The starting design is a nanobody (VHH) modelled against the NTF2-related export protein of Rhipicephalus ticks, possibly just one domain of it.

Target sequence: MAGLRGPDARFHQQADQATKAGEDFARLFYDTLEKRRHLLGNFFLDTANLVWNGNPYCTKEAIGRFYESLPACQTDVICADAQPFRGEFVQGQTAIHVVVAGQIKFSGKRWVPYTESFVLTAQDNVWKIAVDTFRFQEPAPM

Starting nanobody: QVQLQESGGGLVQAGGSLRLSCAASGNISLAINTGWYRQAPGKEREFVAAIDFLDETKYADSVKGRFTISRDNAKNTVYLQMNSLKPEDTAVYYCASILLLYWGQGTQVTVSS

Backbone model:
């Protein structure tokens, strides 16, 4: 096998860059959720979809209102993984799949482990969330 | 609180060059998406150039071939090399990062004829 040049080298380089981008995105997302919740809707494409613990929300506006309706919370990200994909899955667009495992504490409740995944893609040269899926890993605290 | 800082603006003659820098302070990352925008007096802010986490770049038609955006991840800094400057490039240039939630204060570029 040739060295890390050509398609294999590009994939490994893109995976490393995606991992860093995914970690940075997760940090920003949860900081915004905790401290500047009213801005969180701006993370989403107009046509984005959220499934939050089994409950679907469509459009940026509905997703934003949903997040604003949640109690104040704290999060603790334990790990984040990310990888890019392109072409074969998304018809020529570059996308990043980000998976987060962490813990979340809503005001007055105990810490609960969760998993959340995001698909990010670009709109007008700005990366936004196309898909967000959140799941408590225990019975919901609320 | 200011979280992005532009530098490198100034007065230059038409045909000249300038290099703008956008440095992040604190814990802001430039890895996902950073862009340059500009605003001339009395006009709306317009897109100039962007670079994403894969180092893929995009440019406004008005600057293609003259401007080059690049990134130095070690310094957490994004650059805009502006060559063959024209008077119509005169504007305040802003860098913006991650979903356009973080903007710098701007740096003035003035191109004299």
């Amino acid at each position: 096998m040739a060295g890390l040049r050509g398609p294999d080298a590009r994939f490994h380089q893109q995976a490393d860059q995606a991992t860093k981008a995914g970690e940075d995105f997760a940090r920003l997302f949860y900081d915004t959720l905790e401290k500047r919740r009213h801005l969180l809707g701006n993370f989403f494409l107009d046509t984005a979809n959220l499934v939050w613990n089994g409950n679907p929300y469509c459009t940026k506006e509905a997703i934003g209102r949903f997040y604003e309706s949640l109690p104040a919370c704290q999060t603790d990200v334990i790990c984040a993984d990310a990888q890019p994909f392109r072409g074969e899955f998304v018809q020529g667009q570059t996308a990043i799949h980000v998976v987060v495992a962490g813990q979340i504490k809503f005001s007055g409740k105990r810490w609960v482990p969760y998993t959340e995944s995001f698909v990010l893609t670009a709109q007008d040269n700005v990366w936004k969330i196309a898909v967000d899926t959140f799941r408590f890993q225990e019975p919901a605290p609320m | 609180q200011v979280q992005l800082q532009e530098s490198g603006g100034g007065l230059v003659q038409a045909g000249g060059s300038l290099r703008l820098s956008c440095a992040a302070s604190g814990n802001i990352s430039l890895a996902i998406n950073t862009g340059w925008y500009r605003q001339a007096p009395g006009k709306e802010r317009e897109f100039v150039a962007a670079i994403d986490f894969l180092d893929e770049t995009k440019y406004a038609d008005s600057v293609k071939g003259r401007f080059t955006i690049s990134r130095d991840n070690a310094k957490n800094t994004v650059y805009l090399q502006m060559n063959s400057l024209k008077p119509e490039d005169t504007a305040v240039y802003y860098c913006a990062s991650i979903l356009l939630l973080y903007w710098g204060q701007g740096t003035q570029v003035t191109v004299s004829s």

Residues are numbered sequentially along each chain, not by an antibody scheme. The nanobody lies across a helical face of the target and the strand beside it. In CDR1, Ile32 rests on target Ala21, Phe25 and Trp127, and Asn33 hydrogen-bonds to the backbone of target Asn125. In CDR2, Phe53 covers target Gln17, Ala18, Ala21, Ile96 and Trp127. CDR3 lays mostly greasy side chains on target Leu28, Phe43 and Val126 to Lys128.

All structures and effects here come from computational prediction, with nothing measured. Each mutant is built on and compared with the reference, the best design up to that point.

## Methionine at 100

The first mutant has methionine in place of Leu100, a CDR3 residue that packs against target Val126. The substitution is predicted to be neutral, and the starting design remains the reference. Methionine keeps that contact, so either hydrophobic side chain seems to serve. Elsewhere, binder Phe53 loses its backbone hydrogen bond to target Gln17, and binder Leu99 leaves target Lys128.

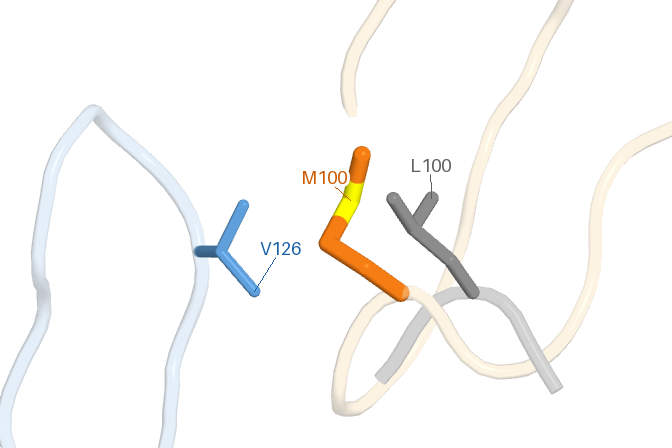
Methionine in place of Leu100 beside target Val126, with the old side chain gray, the new one orange and target residues blue. Throughout, dashed lines are the polar contacts of just the one model drawn; the description keeps to bonds found in a majority of the models.

## Serine at 102

Serine goes in place of Tyr102, whose ring rests on target Leu28 at the end of CDR3. A weaker binder is expected, so tyrosine stays. The mutant cannot be placed reliably on the target; presumably a small polar side chain cannot replace the ring's hydrophobic surface.

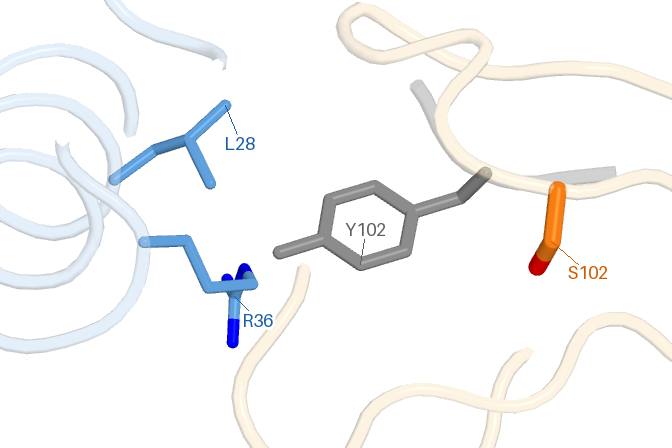
Serine in place of Tyr102, laid onto the earlier pose, with target Leu28 and Arg36.

## Leucine at 98

This mutant carries leucine in place of Ile98, another CDR3 contact for target Leu28. It is predicted to be beneficial and becomes the reference. Leucine touches the same residue, while binder Phe53 stops packing on target Gln17. Moving the branch point away from the backbone may ease the fit, but the contacts show no clear cause.

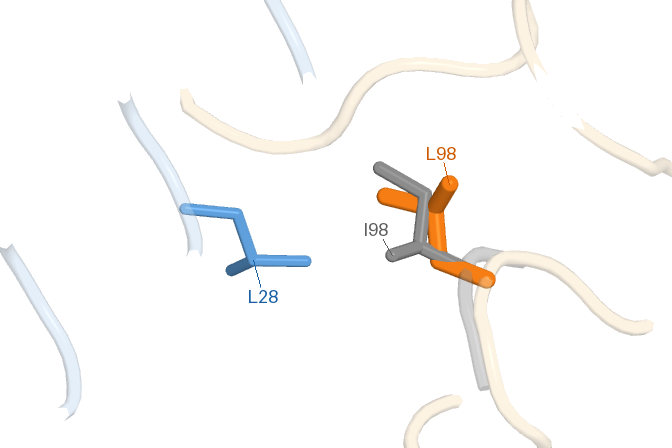
Leucine in place of Ile98, with target Leu28.

## Valine at 32, methionine at 53

Valine in place of Ile32 comes with methionine in place of Phe53. The isoleucine touches target Ala21, Phe25 and Trp127, and the phenylalanine now spans target Ala18, Ala21, Pro84, Thr94, Ile96 and Trp127. The pair is predicted to be deleterious and is not kept. No dependable pose emerges. Trimming both residues may leave their shared patch underfilled in this background, though neither can be blamed alone.

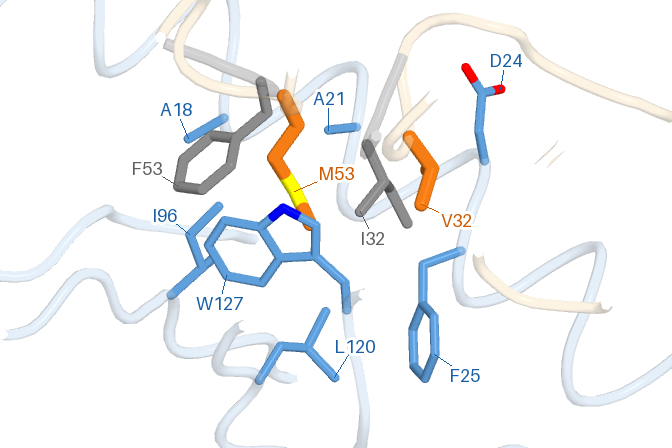
Methionine in place of Phe53 and valine in place of Ile32, near target Ala21, Phe25, Ile96 and Trp127.

## Tyrosine at 29, valine at 53

Here tyrosine stands in place of Ser29, which hydrogen-bonds to target Asp24 from CDR1, and valine in place of Phe53, on the patch around target Ala21 and Trp127. The mutant is expected to be a much weaker binder, and the reference stands. Its position on the target is uncertain. Valine may be too short to reach the patch, or tyrosine too bulky for serine's spot.

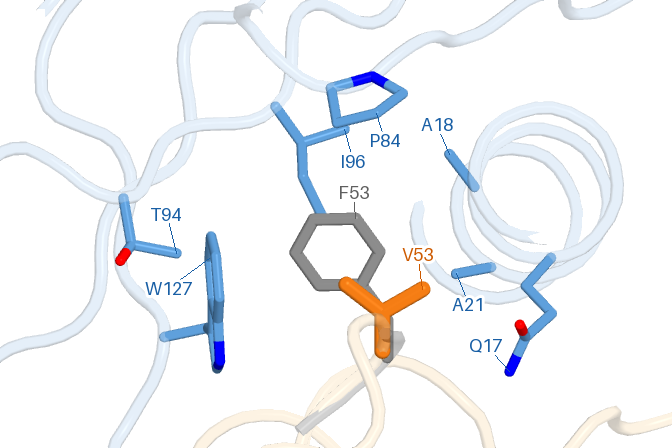
Valine in place of Phe53, with target residues including Ala21, Ile96 and Trp127.

## Aspartate at 33

The sole substitution is aspartate in place of Asn33, which packs on target Trp127 and hydrogen-bonds to the backbone of target Asn125. The predicted effect is strongly deleterious, so asparagine is retained. No convincing complex forms. Aspartate has nearly the same shape but lacks the amide hydrogen-bond donor, and it probably brings a poorly compensated charge against the target's backbone.

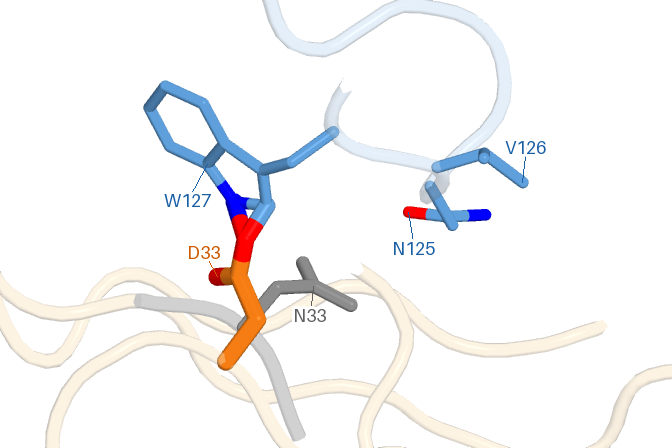
Aspartate in place of Asn33, with target Asn125, Val126 and Trp127.

## Methionine at 53, lysine at 101

This mutant combines methionine in place of Phe53, on the patch around target Ala21 and Trp127, with lysine in place of Leu101, which touches target Phe43 from CDR3. It is expected to be a stronger binder and takes over as the reference.

The nanobody shifts on the target. Met53 packs on target Ala21, Phe25 and Trp127, and Lys101 lies against target Asn42. Binder Ile32 trades target Ala21 for Asp24 and Leu28, binder Asn33 gains target Val126, and binder Ser29 lets go of target Asp24. A flexible methionine and a more polar residue at 101 may together permit this seating. Methionine was also in an earlier, unfavorable pair, so its value may depend on its neighbors.

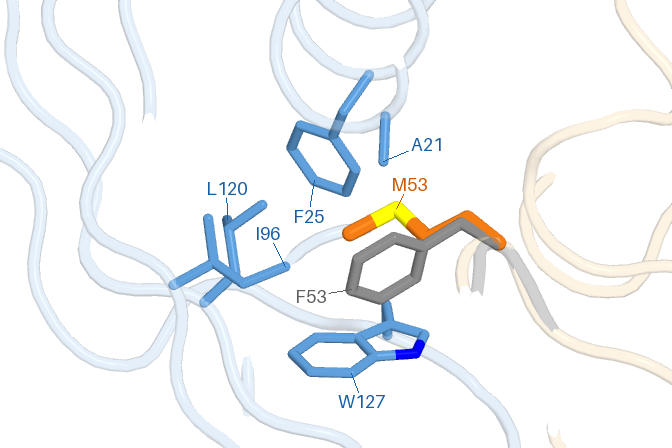
Methionine in place of Phe53, with the old binder laid onto the new pose, near target Ala21, Phe25 and Trp127.

## Aspartate at 31, glutamate at 98

Aspartate goes in place of Ala31, which only grazes target Asp24, and glutamate in place of Leu98, now resting on target Val126. Together they are predicted to be deleterious, and both are dropped. Asp31 forms a salt bridge with target Lys20 but also presses against the like-charged target Asp24. Glu98 still touches target Val126, and binder Glu56 loses a backbone hydrogen bond to target Asn125. Repulsion, or a charge against a greasy residue, could outweigh the salt bridge.

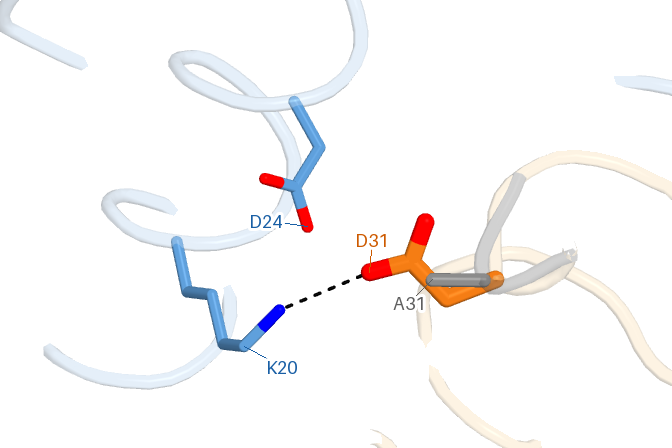
Aspartate in place of Ala31, with target Lys20 and Asp24.

## Glutamate at 33, tryptophan at 52

The substitutions are glutamate in place of Asn33 and tryptophan in place of Asp52, in CDR2. In the reference, Asn33 packs on target Val126 and Trp127 and hydrogen-bonds to the latter's backbone, while Asp52 touches target Asn125 and hydrogen-bonds to Trp127. A far weaker binder is expected, and the reference is unchanged. The mutant has no reliable pose. An acid at 33 again accompanies a large loss, although the bulky tryptophan could also disrupt these close polar contacts.

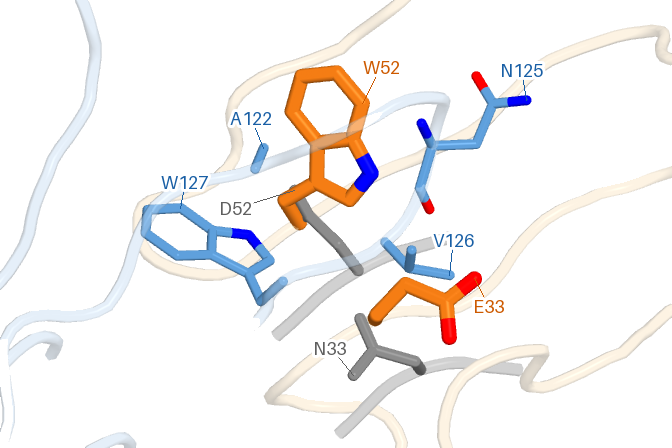
Tryptophan in place of Asp52 and glutamate in place of Asn33, near target Asn125, Val126 and Trp127.

## Valine at 34, arginine at 56

Valine in place of Thr34, a CDR1 residue with no consistent target contact, accompanies arginine in place of Glu56, whose backbone hydrogen-bonds to target Asn125 from CDR2. The prediction is neutral, and neither is carried forward. Val34 also stays clear of the target. Arg56 preserves the backbone bond and packs on and hydrogen-bonds to target Thr94. That even a charge reversal is tolerated suggests this side chain matters little.

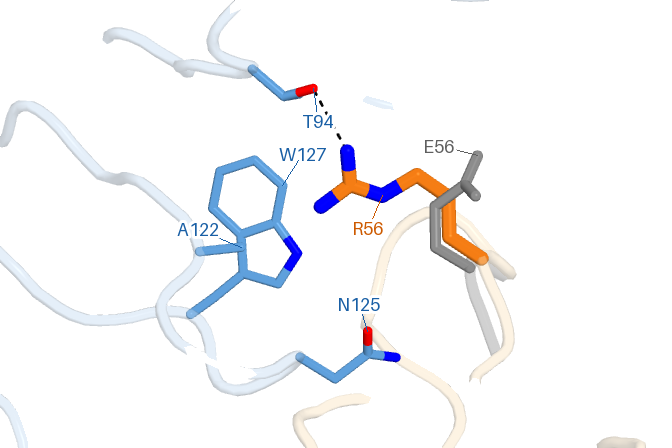
Arginine in place of Glu56, with target Thr94, Asn125 and Trp127.

## Valine at 32 and 34

This mutant has valine in place of Ile32, which packs on target Asp24, Phe25 and Leu28, and valine in place of the noncontacting Thr34. The combination is predicted to be beneficial, making it the new reference.

Val32 keeps the same partners, and Val34 remains off the interface. Binder Ile28 gains target Arg36, binder Ala31 settles on target Asp24, and binder Leu54 reaches target Ala21. The shorter residue at 32 may let CDR1 sit closer, and Val34 may help shape the loop, but neither is tested alone. Val32 and Met53 fared badly together before, so the surrounding sequence and pose appear to matter.

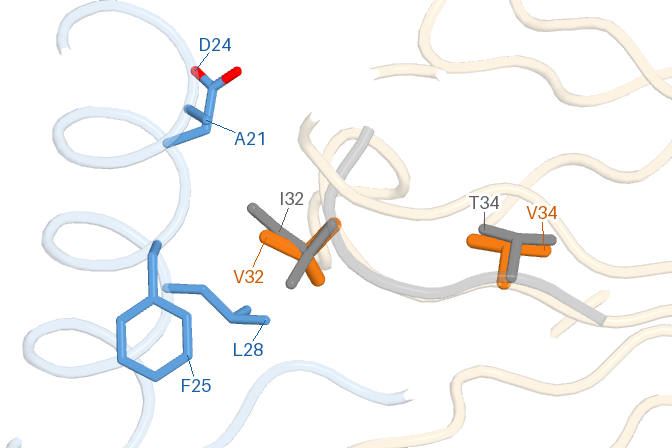
Valine in place of both Ile32 and Thr34, with target Ala21, Asp24, Phe25 and Leu28.

## Isoleucine at 27

Isoleucine is put in place of Asn27, a CDR1 residue that just brushes target Asp31 and Lys35. The mutant is expected to be a weaker binder and is set aside. Ile27 finds no lasting partner, and binder Ile28, Leu54 and Leu100 lose target Arg36, Ala21 and Leu39, respectively. Such scattered losses suggest that asparagine supports the loop's shape.

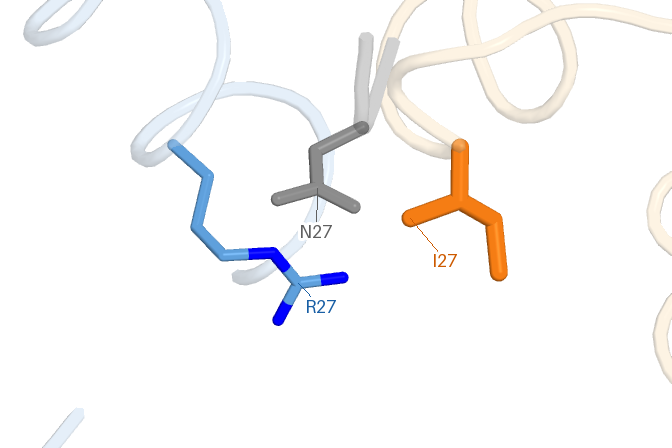
Isoleucine in place of Asn27, with the old binder laid onto the new pose, near target Arg27.

## Phenylalanine at 99, proline at 101

In CDR3, phenylalanine goes in place of Leu99 and proline in place of Lys101. The leucine packs among target Phe25, Phe43, Val126 and Lys128, and its backbone hydrogen-bonds to target Asn42. The lysine touches Asn42 and lies near the like-charged target Lys60. This pair is predicted to be highly deleterious, so both original residues stay. No trustworthy pose results. The ring may overfill leucine's pocket, or proline may distort the loop's backbone.

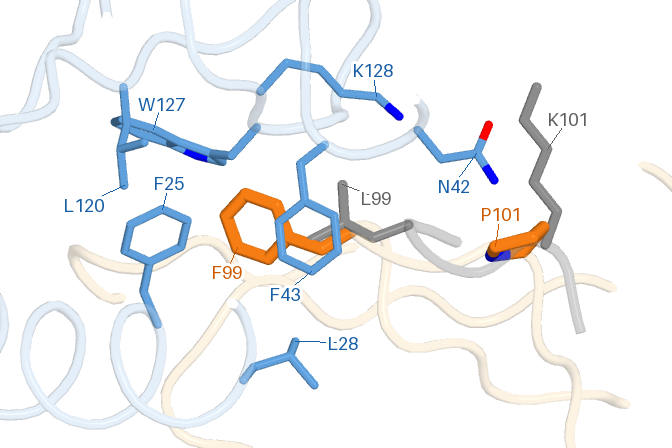
Phenylalanine in place of Leu99 and proline in place of Lys101, near target Phe25, Asn42, Phe43 and Lys128.

## Tyrosine at 100

The mutant has tyrosine in place of Leu100, which now sits against target Thr32, Leu39 and Phe43. Weaker binding is expected, and leucine is kept. Tyrosine retains those contacts, adds target Leu28 and Arg36, and hydrogen-bonds to Thr32. However, binder Leu54, Leu99 and Lys101 lose target Ala21, Phe25 and Asn42, respectively. The large ring probably gains its own contacts by displacing the rest of the interface.

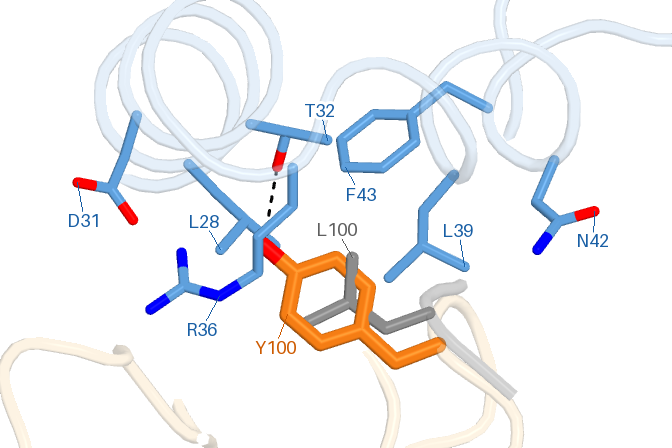
Tyrosine in place of Leu100, with target residues including Leu28, Thr32, Arg36, Leu39 and Phe43.

## Serine at 27, glycine at 29

Serine in place of Asn27 is paired with glycine in place of Ser29. Both old residues make only glancing contact, Asn27 with target Asp31 and Lys35 and Ser29 with target Leu28. The mutant is expected to be a markedly weaker binder and is not adopted. Neither new residue engages the target steadily. Binder Leu100 gains target Leu28, but binder Ile28, Val32 and Leu54 lose target Arg36, Asp24 and Ala21, respectively. A loosened CDR1 is a plausible cause, since glycine adds flexibility and the asparagine is gone.

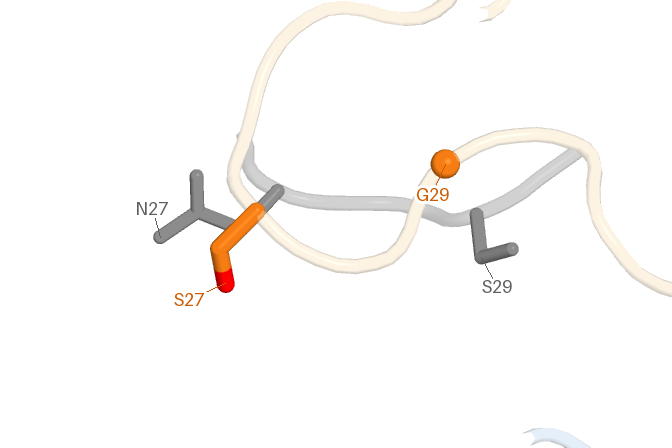
Serine in place of Asn27 and glycine in place of Ser29, with the old binder laid onto the new pose and no target residue close enough to draw.

## The resulting design

The best design overall has valine in place of Ile32 and Thr34, methionine in place of Phe53, leucine in place of Ile98 and lysine in place of Leu101. It is expected to be a far stronger binder than the start, although its modelled interface is only moderately certain.

Final nanobody: QVQLQESGGGLVQAGGSLRLSCAASGNISLAVNVGWYRQAPGKEREFVAAIDMLDETKYADSVKGRFTISRDNAKNTVYLQMNSLKPEDTAVYYCASLLLKYWGQGTQVTVSS

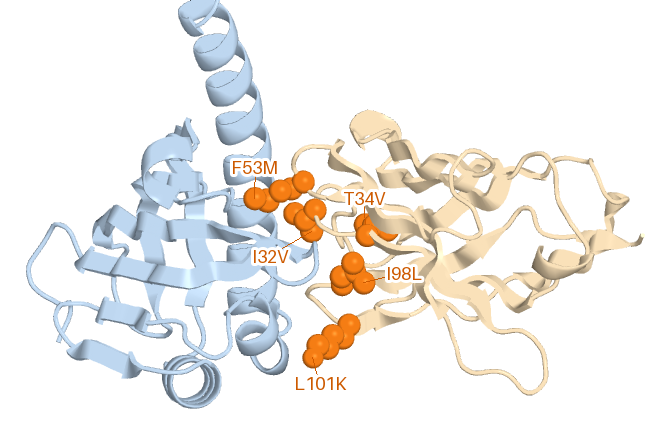
The whole final complex, with the target pale blue, the binder pale orange and side chains that differ from the start as orange spheres.

## What the target asks of a binder

The predictions favor medium-sized, nonaromatic hydrophobic side chains at the center. Binder Val32 covers target Phe25 and Leu28, while Met53 and Leu54 cover target Ala21 and Trp127. Binder Leu98, Leu99 and Leu100 span target Val126, Phe43 and Leu39, with Tyr102 alongside on target Arg36 and Leu39.

At target Trp127, the models favor compact hydrogen-bonding partners: the neutral amide of binder Asn33, and binder Asp52. At the edges, binder position 56 accepts either charge and 101 accommodates lysine. Binder Asn27 is worth keeping despite its slight contact.

The predictions argue against an acid at binder position 33, serine at 102 and tyrosine at 100. From paired substitutions only, they also caution against acids at 31 and 98, bulky rings at 29, 52 and 99, valine at 53, glycine at 29 and proline at 101. Added contacts at one position are not enough if they cost the fit of the other loops.